# Tuning a nanobody against the protease Prp

The starting design was a 120-residue nanobody (VHH) modelled against the ribosomal processing cysteine protease Prp from Bacillales.

Target sequence: MIKVIINRANDDGVVSFKVTGHANFADHGKDIVCSAVTAVTVGTVNAIDQLCKISAHKHCEAKSGYLFYSLPADVDEETKKKAQLLIEGMIVSLRSIELSYGKFITITEKNQEV

Starting nanobody: EVQLVESGGGLVQAGGSLRLSCAASGFTFSIIFMTWYRQAPGKEREWVAAINDGGGTDYADSVKGRFTISRDNSKNTVYLQMNSLKPEDTAVYYCNVDVRRSRRNNDEYWGQGTQVTVSS

Predicted starting complex, target first:
Amino acid sequence: MIKVIINRANDDGVVSFKVTGHANFADHGKDIVCSAVTAVTVGTVNAIDQLCKISAHKHCEAKSGYLFYSLPADVDEETKKKAQLLIEGMIVSLRSIELSYGKFITITEKNQEV
Amino acid sequence: EVQLVESGGGLVQAGGSLRLSCAASGFTFSIIFMTWYRQAPGKEREWVAAINDGGGTDYADSVKGRFTISRDNSKNTVYLQMNSLKPEDTAVYYCNVDVRRSRRNNDEYWGQGTQVTVSS
Repeated sequence: MIKVIINRANDDGVVSFKVTGHANFADHGKDIVCSAVTAVTVGTVNAIDQLCKISAHKHCEAKSGYLFYSLPADVDEETKKKAQLLIEGMIVSLRSIELSYGKFITITEKNQEV
Repeated sequence: EVQLVESGGGLVQAGGSLRLSCAASGFTFSIIFMTWYRQAPGKEREWVAAINDGGGTDYADSVKGRFTISRDNSKNTVYLQMNSLKPEDTAVYYCNVDVRRSRRNNDEYWGQGTQVTVSS
């Protein structure tokens, strides 16, 4: 089962996201879910690297069953808007996967509070 | 206010069984994700099992086939059935829940833990 944690700032902007867990592919549909989540999450990190010039290597930690991405605070506002749009697109895609495959994925969102 | 109370721990012989309960109270929001963790003395806390609101379950490799997680939504209670217990299962077991207050605001709560001791 895959867990996605979205951390947002007080202005609802995404600060970081984490993806954990293994999709055990013994069941029908589990292989599809893992591949879809990997393509969407890793693909978004790569898109931010290539399109926003925010290095994936510096801001992403990845290993088996674990992905963490943290958006750097010191980017200009135009770059931040582009990265936020890519991450929001990722979340929309993950929610579509969750709708169809809710046994295999759970998405939680947290706001930072003062 | 939200309270989580674990129960069902105790002393048991190796090969025995225990059923842990995590009862949640003090809220009207749905529990979307429940997790059992355990921590042995001198070790880091480790993940054991999880259940989500879609009916999915998952287990650590060390407990697969021996432990079963389940939930009773009418009682806001999550269970961990532990069979074929081994001395290495000795730990404090903690319940963790994620509760959806709104689409973009989910809260996390921890129980205080219940001791499980498996003697050889």

Residues are numbered sequentially along each chain, not by an antibody scheme. The nanobody lay across the target's N-terminus and a strand near its C-terminus. In CDR1, I32 touched target T108, and F33 covered target M1, K3 and T106. In CDR2, N52 hydrogen-bonded to target G102 and T106, and D58 to the M1 backbone. In CDR3, D98 formed a salt bridge with target K3, N106 paired with the backbone of target E109, and three arginines sat near charged target residues.

All structures and outcomes here were computed, with designs judged by a score for the predicted interface and never by experiment.

## Round 1: N105→L

Binder N105, in CDR3, only grazed target E109. The leucine variant was superior to the start by the score and became the current lead.

L105 rested against target E109 and K110. Both are charged, but their side chains have hydrocarbon stems that a leucine can cover, which probably explains the gain. Elsewhere, binder R100 moved away from the like charge of target R95, binder R104 lost its salt bridge to target E88, and binder N106 stopped packing against E109.

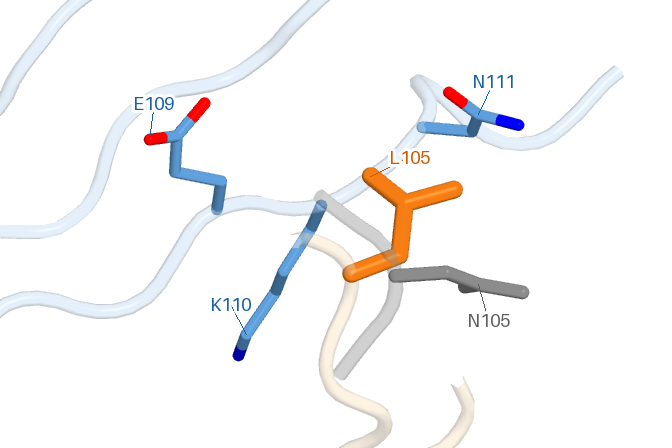
N105→L beside target E109, K110 and N111, with the old side chain in gray, the new one in orange and target residues in blue. These views use one predicted model apiece and draw its polar contacts as dashes; only those that persist from model to model count as bonds in the text.

## Round 2: L105→A

This substitution cut the leucine lying on target E109 and K110 down to a methyl group. By the score it was far inferior to the current lead, and L105 stayed.

The model could not place the variant with confidence. Together with round 1, this suggested that the position needed nonpolar character with enough reach to meet the target.

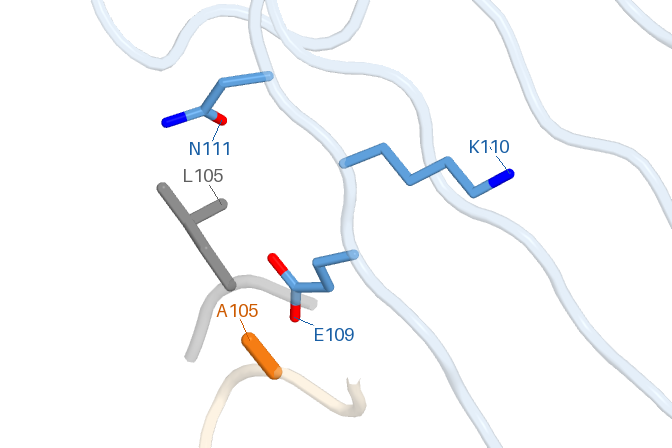
L105→A with target E109, K110 and N111.

## Round 3: F33→L and D58→Y

Binder F33 sat against target M1, K3 and T106, while binder D58 touched M1 and hydrogen-bonded to its backbone. The pair proved far inferior by the score and was dropped.

No reliable binding mode emerged. A smaller side chain at 33 could have cost packing, or a bulky ring at 58 could have disrupted the polar contact. This round could not separate the two.

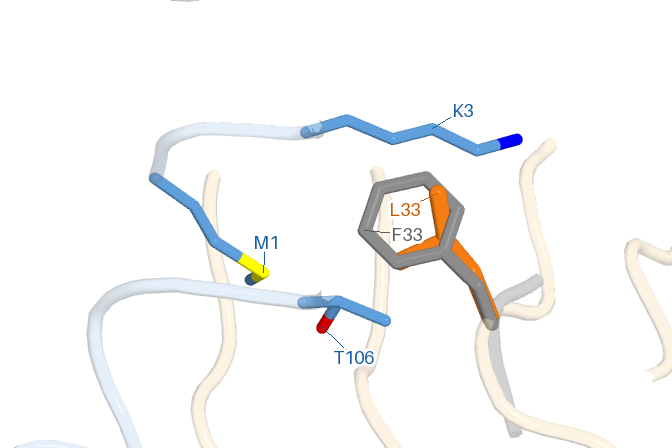
F33→L near target M1, K3 and T106, with the variant laid onto the earlier design's pose.

## Round 4: N106→S

Binder N106 touched target T108 and made both a backbone-to-backbone hydrogen bond and a further hydrogen bond with the E109 main chain. The score rated serine superior, so this variant became the current lead.

S106 kept only the backbone pairing, and a salt bridge that the previous lead had between binder D98 and target K110 disappeared. The contacts did not explain the improvement.

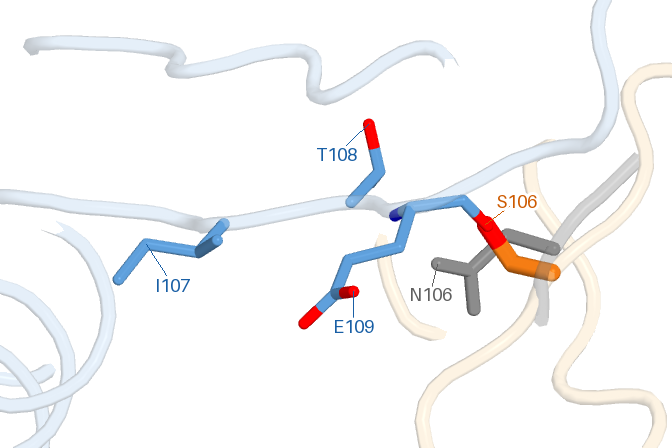
N106→S alongside target I107, T108 and E109.

## Round 5: T57→Y and D58→N

In CDR2, T57 brushed target M1 and D58 hydrogen-bonded to its backbone. The double substitution was inferior to the current lead by the score and was not kept.

Y57 still hardly reached M1. N58 lost the hydrogen bond and leaned on target F25 instead, while binder I32 gained contact with target T108. Losing the aspartate's bond was a plausible cause, though the tyrosine may have contributed.

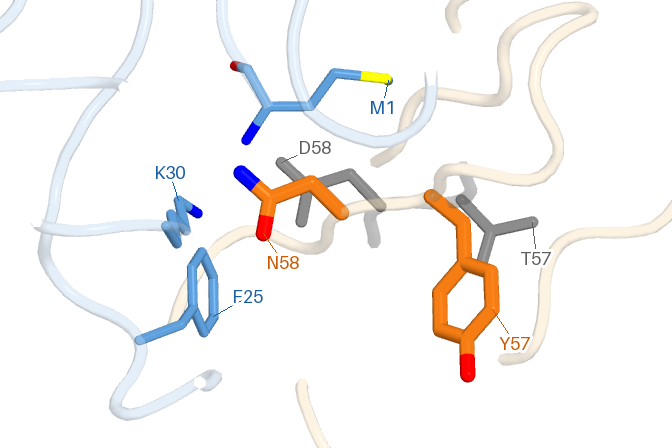
D58→N and T57→Y with target M1, F25 and K30.

## Round 6: D98→S

Binder D98 formed a salt bridge with target K3 and lay against target T108. Serine came out far inferior by the score, leaving the current lead unchanged.

Short and neutral, S98 made only marginal contact with either residue. Binder E108 picked up a salt bridge to K3, but that did not rescue the design. The lysine seemed to need its partner at position 98 specifically.

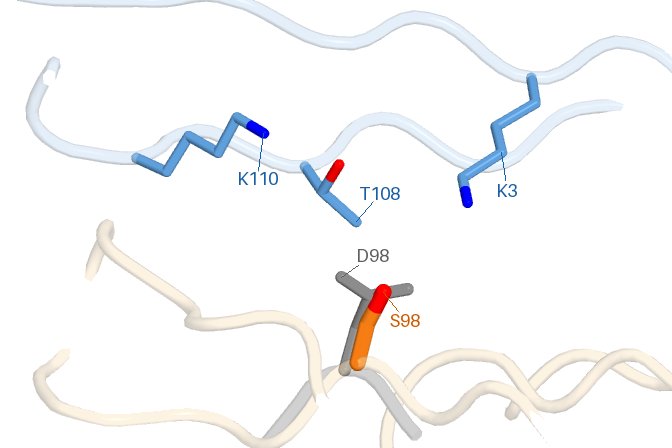
D98→S facing target K3, T108 and K110.

## Round 7: S106→T

Binder S106 paired with target E109 through its backbone, and threonine added a methyl group to the side chain. The score was essentially level with the current lead, so serine remained.

T106 kept the pairing, touched target T108 and added a hydrogen bond to the E109 backbone. Asparagine had made similar contacts, so these extras apparently counted for little. Either small hydroxyl side chain suited the position.

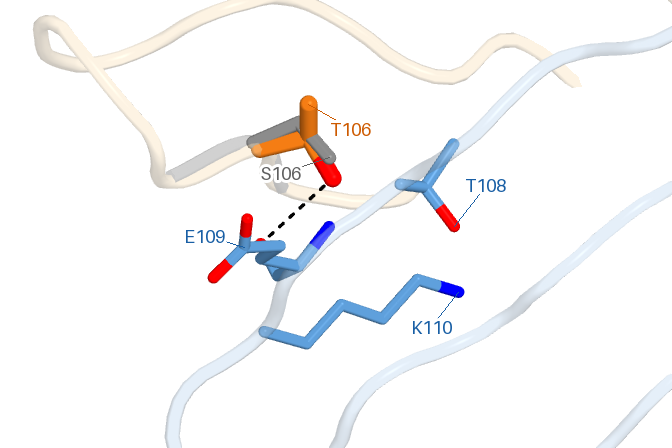
S106→T next to target T108, E109 and K110.

## Round 8: N52→F

Binder N52 touched target M1 and hydrogen-bonded to both the G102 backbone and T106. With phenylalanine there, the design was far inferior by the score and was discarded.

Its placement on the target was uncertain. A phenyl ring cannot replace the amide's hydrogen bonds and may also have been too large for the space.

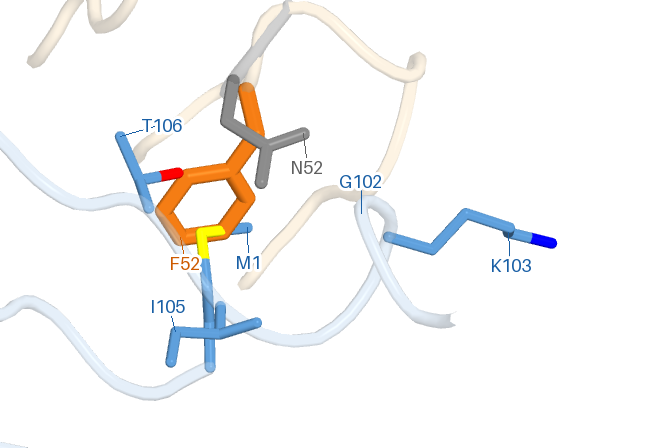
N52→F among target M1, G102, K103, I105 and T106, with the variant laid onto the earlier design's pose.

## Round 9: E108→W

The binder's E108, in CDR3, formed a salt bridge with target K110. The score put the tryptophan variant far inferior to the current lead, and glutamate was retained.

The prediction gave no trustworthy arrangement. Removing a negative charge beside the target's lysines was a likely problem, although the indole's bulk could also have disturbed the loop.

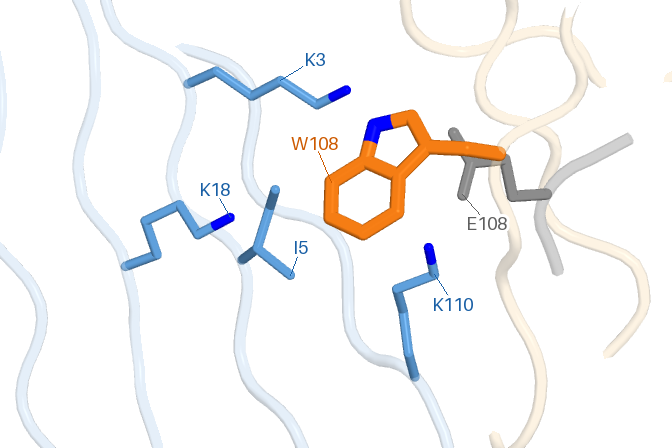
E108→W with target K3, I5, K18 and K110.

## Round 10: N52→M

Methionine put a flexible, nonpolar chain where binder N52 had bonded to target G102 and T106. It was far inferior by the score, and N52 stayed.

The model did not settle on a binding mode. Since a slender chain fared as poorly as a rigid ring, the lost hydrogen bonds looked a better explanation than ring shape.

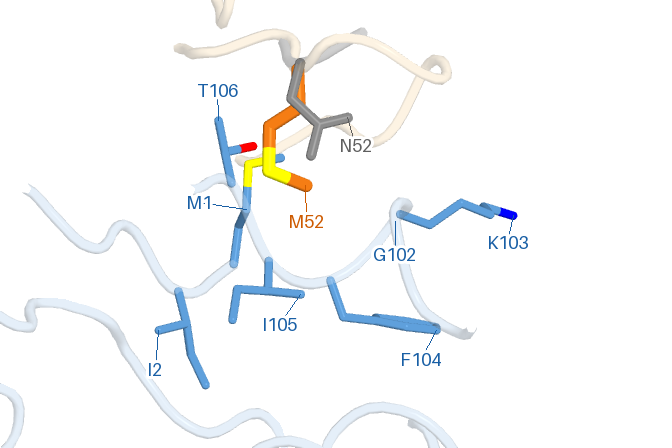
N52→M near target M1, I2, G102, K103, F104, I105 and T106, with the variant laid onto the earlier design's pose.

## Round 11: D98→Q

Binder D98, the partner of target K3 and a neighbour of target T108, became a longer, neutral amide. This variant scored far inferior to the current lead and was set aside.

It could not be positioned reliably. Serine and glutamine differ in length and can both hydrogen-bond, but neither is charged, which pointed to the carboxylate as the important feature.

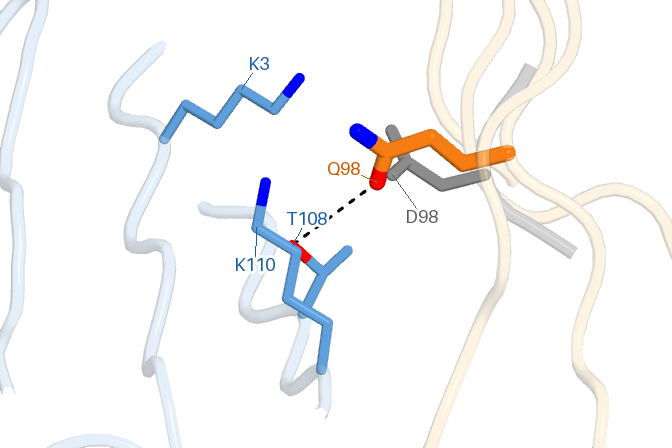
D98→Q with target K3, T108 and K110.

## Round 12: G55→Y and D58→Y

Binder G55 skimmed target K103, and binder D58 held the M1 backbone by a hydrogen bond. Two tyrosines made the design far inferior by the score, and neither was carried forward.

The predicted complex was too uncertain to read contacts from. All three variants that replaced D58 had lost ground, which cast suspicion on that change, but each carried a second substitution.

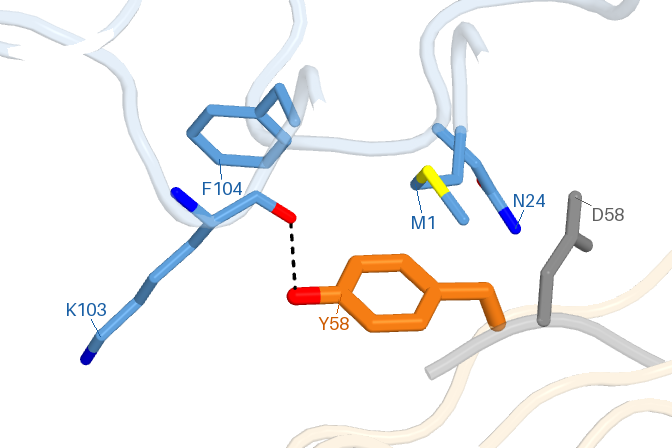
D58→Y with target M1, N24, K103 and F104.

## Round 13: F33→D and S106→N

This round put an acid in place of the binder ring covering target M1, K3 and T106, and restored asparagine where binder S106 paired with target E109. The result was far inferior by the score, so the current lead stood.

No dependable pose was found. Round 4 had shown a more modest disadvantage for asparagine, so replacing nonpolar packing with a charge at 33 probably added to the damage.

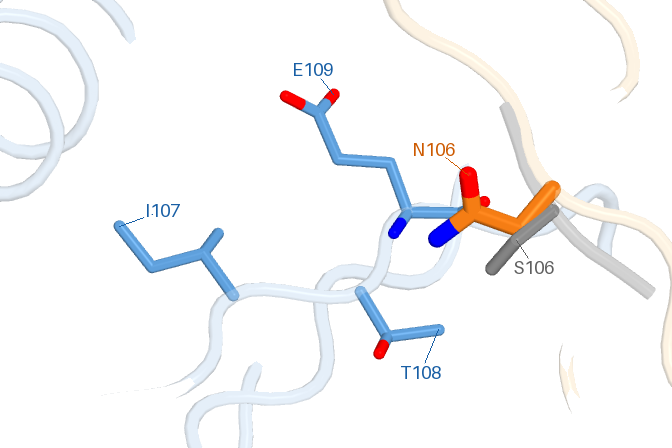
S106→N beside target I107, T108 and E109.

## Round 14: F33→L and G54→Y

Binder F33 contacted target M1, K3 and T106, while binder G54 only just reached target G102 and K103. This combination was superior by the score and took over as the current lead.

L33 kept K3 and T106 but no longer touched M1. Y54 lay against target E98, G102 and K103, a helical patch where glycine leaves room for a flat ring. Binder D98 also regained its salt bridge to target K110.

The tyrosine's added surface was an appealing explanation, but neither substitution was tested alone. Leucine was evidently acceptable at 33 here, which made D58→Y the likelier culprit in round 3.

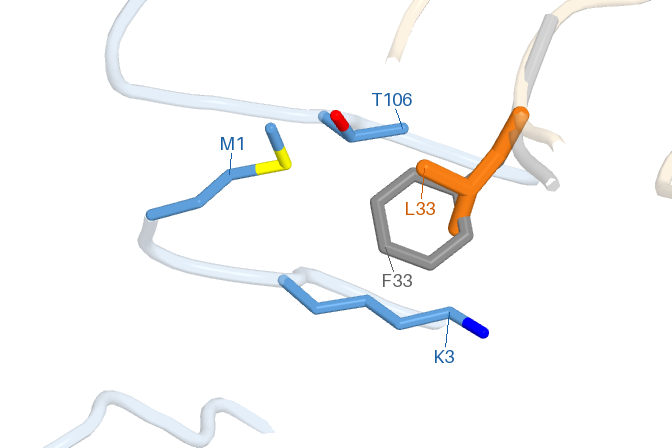
F33→L with target M1, K3 and T106.

## Round 15: N52→L

In the current lead, binder N52 touched target M1 and hydrogen-bonded to T106 and the backbones of G102 and I105. Leucine was far inferior by the score and was rejected.

The model offered no convincing placement. Leucine is close to asparagine in size and shape, making this the clearest sign that the site needed polar groups.

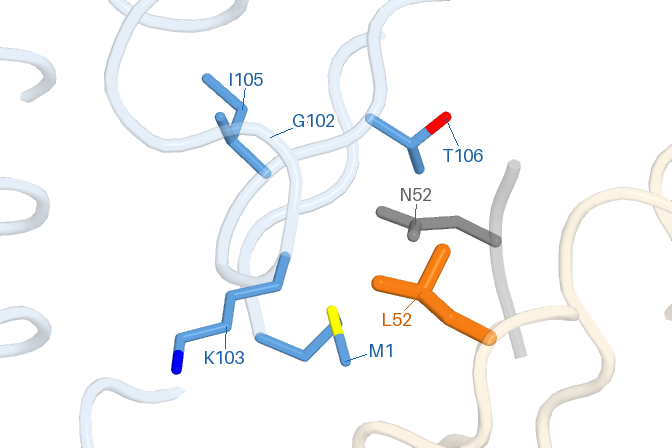
N52→L among target M1, G102, K103, I105 and T106.

## Round 16: L33→D and R104→A

Binder L33 rested on target K3 and T106. Binder R104 lay against target R8 and E109, despite sharing R8's positive charge. By the score, the double substitution was far inferior, and the current lead was kept.

D33 formed a salt bridge with K3 and still touched T106, A104 made only faint contact with target R95 and E109, and binder I32 gained target T108. A new ion pair and the removal of a like-charge contact were not enough. Lost packing at either position may have outweighed them.

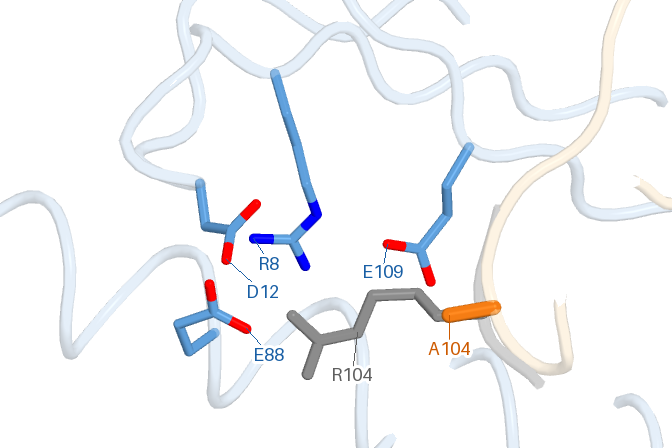
R104→A with target R8, D12, E88 and E109.

## Round 17: D98→A and S106→R

Binder D98 bridged target K3 and K110 and touched T108, while binder S106 paired with the E109 backbone. The variant was far inferior to the current lead by the score and was not adopted.

Its binding mode was unresolved. Losing the acid fitted rounds 6 and 11 and could have been sufficient, so the arginine's own effect remained unknown.

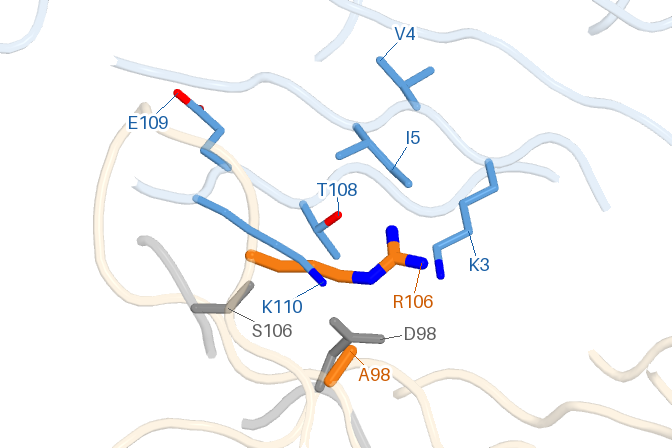
S106→R and D98→A near target K3, V4, I5, T108, E109 and K110, with the variant laid onto the earlier design's pose.

## The final design

The best design came from round 14 and carried F33→L, G54→Y, N105→L and N106→S. It was far superior to the start by the score, although its predicted interface was only moderately confident.

Final nanobody: EVQLVESGGGLVQAGGSLRLSCAASGFTFSIILMTWYRQAPGKEREWVAAINDYGGTDYADSVKGRFTISRDNSKNTVYLQMNSLKPEDTAVYYCNVDVRRSRRLSDEYWGQGTQVTVSS

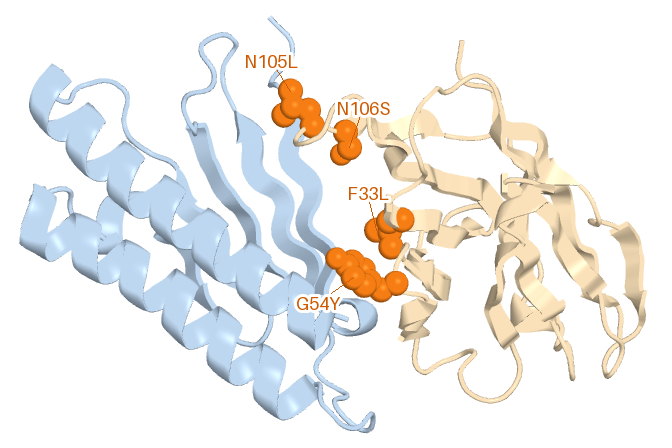
The whole final complex, with the target in pale blue, the binder in pale orange and side chains that differ from the start as orange spheres.

## What this target wants from a binder

The predictions favored polar anchors with nonpolar packing around them. The best-supported anchors were binder N52, hydrogen-bonding to target G102, I105 and T106, and binder D98, pairing with target K3 and K110. Binder E108 supplied another acid for K110. D58, which met target M1 and K30 in the final model, also looked worth keeping, though it was never changed alone.

For packing, the predictions favored leucine at binder 105 over target E109 and K110, with a small serine or threonine at 106 beside the backbone pairing. Leucine at 33 and tyrosine at 54 were favored as a pair, covering target K3 and T106 and the helix around G102.

They disfavored nonpolar residues at binder 52, neutral ones at 98, alanine at 105 and tryptophan at 108. Aspartate at 33 and tyrosine at 58 also looked best avoided, with the caveat that both appeared only in double substitutions.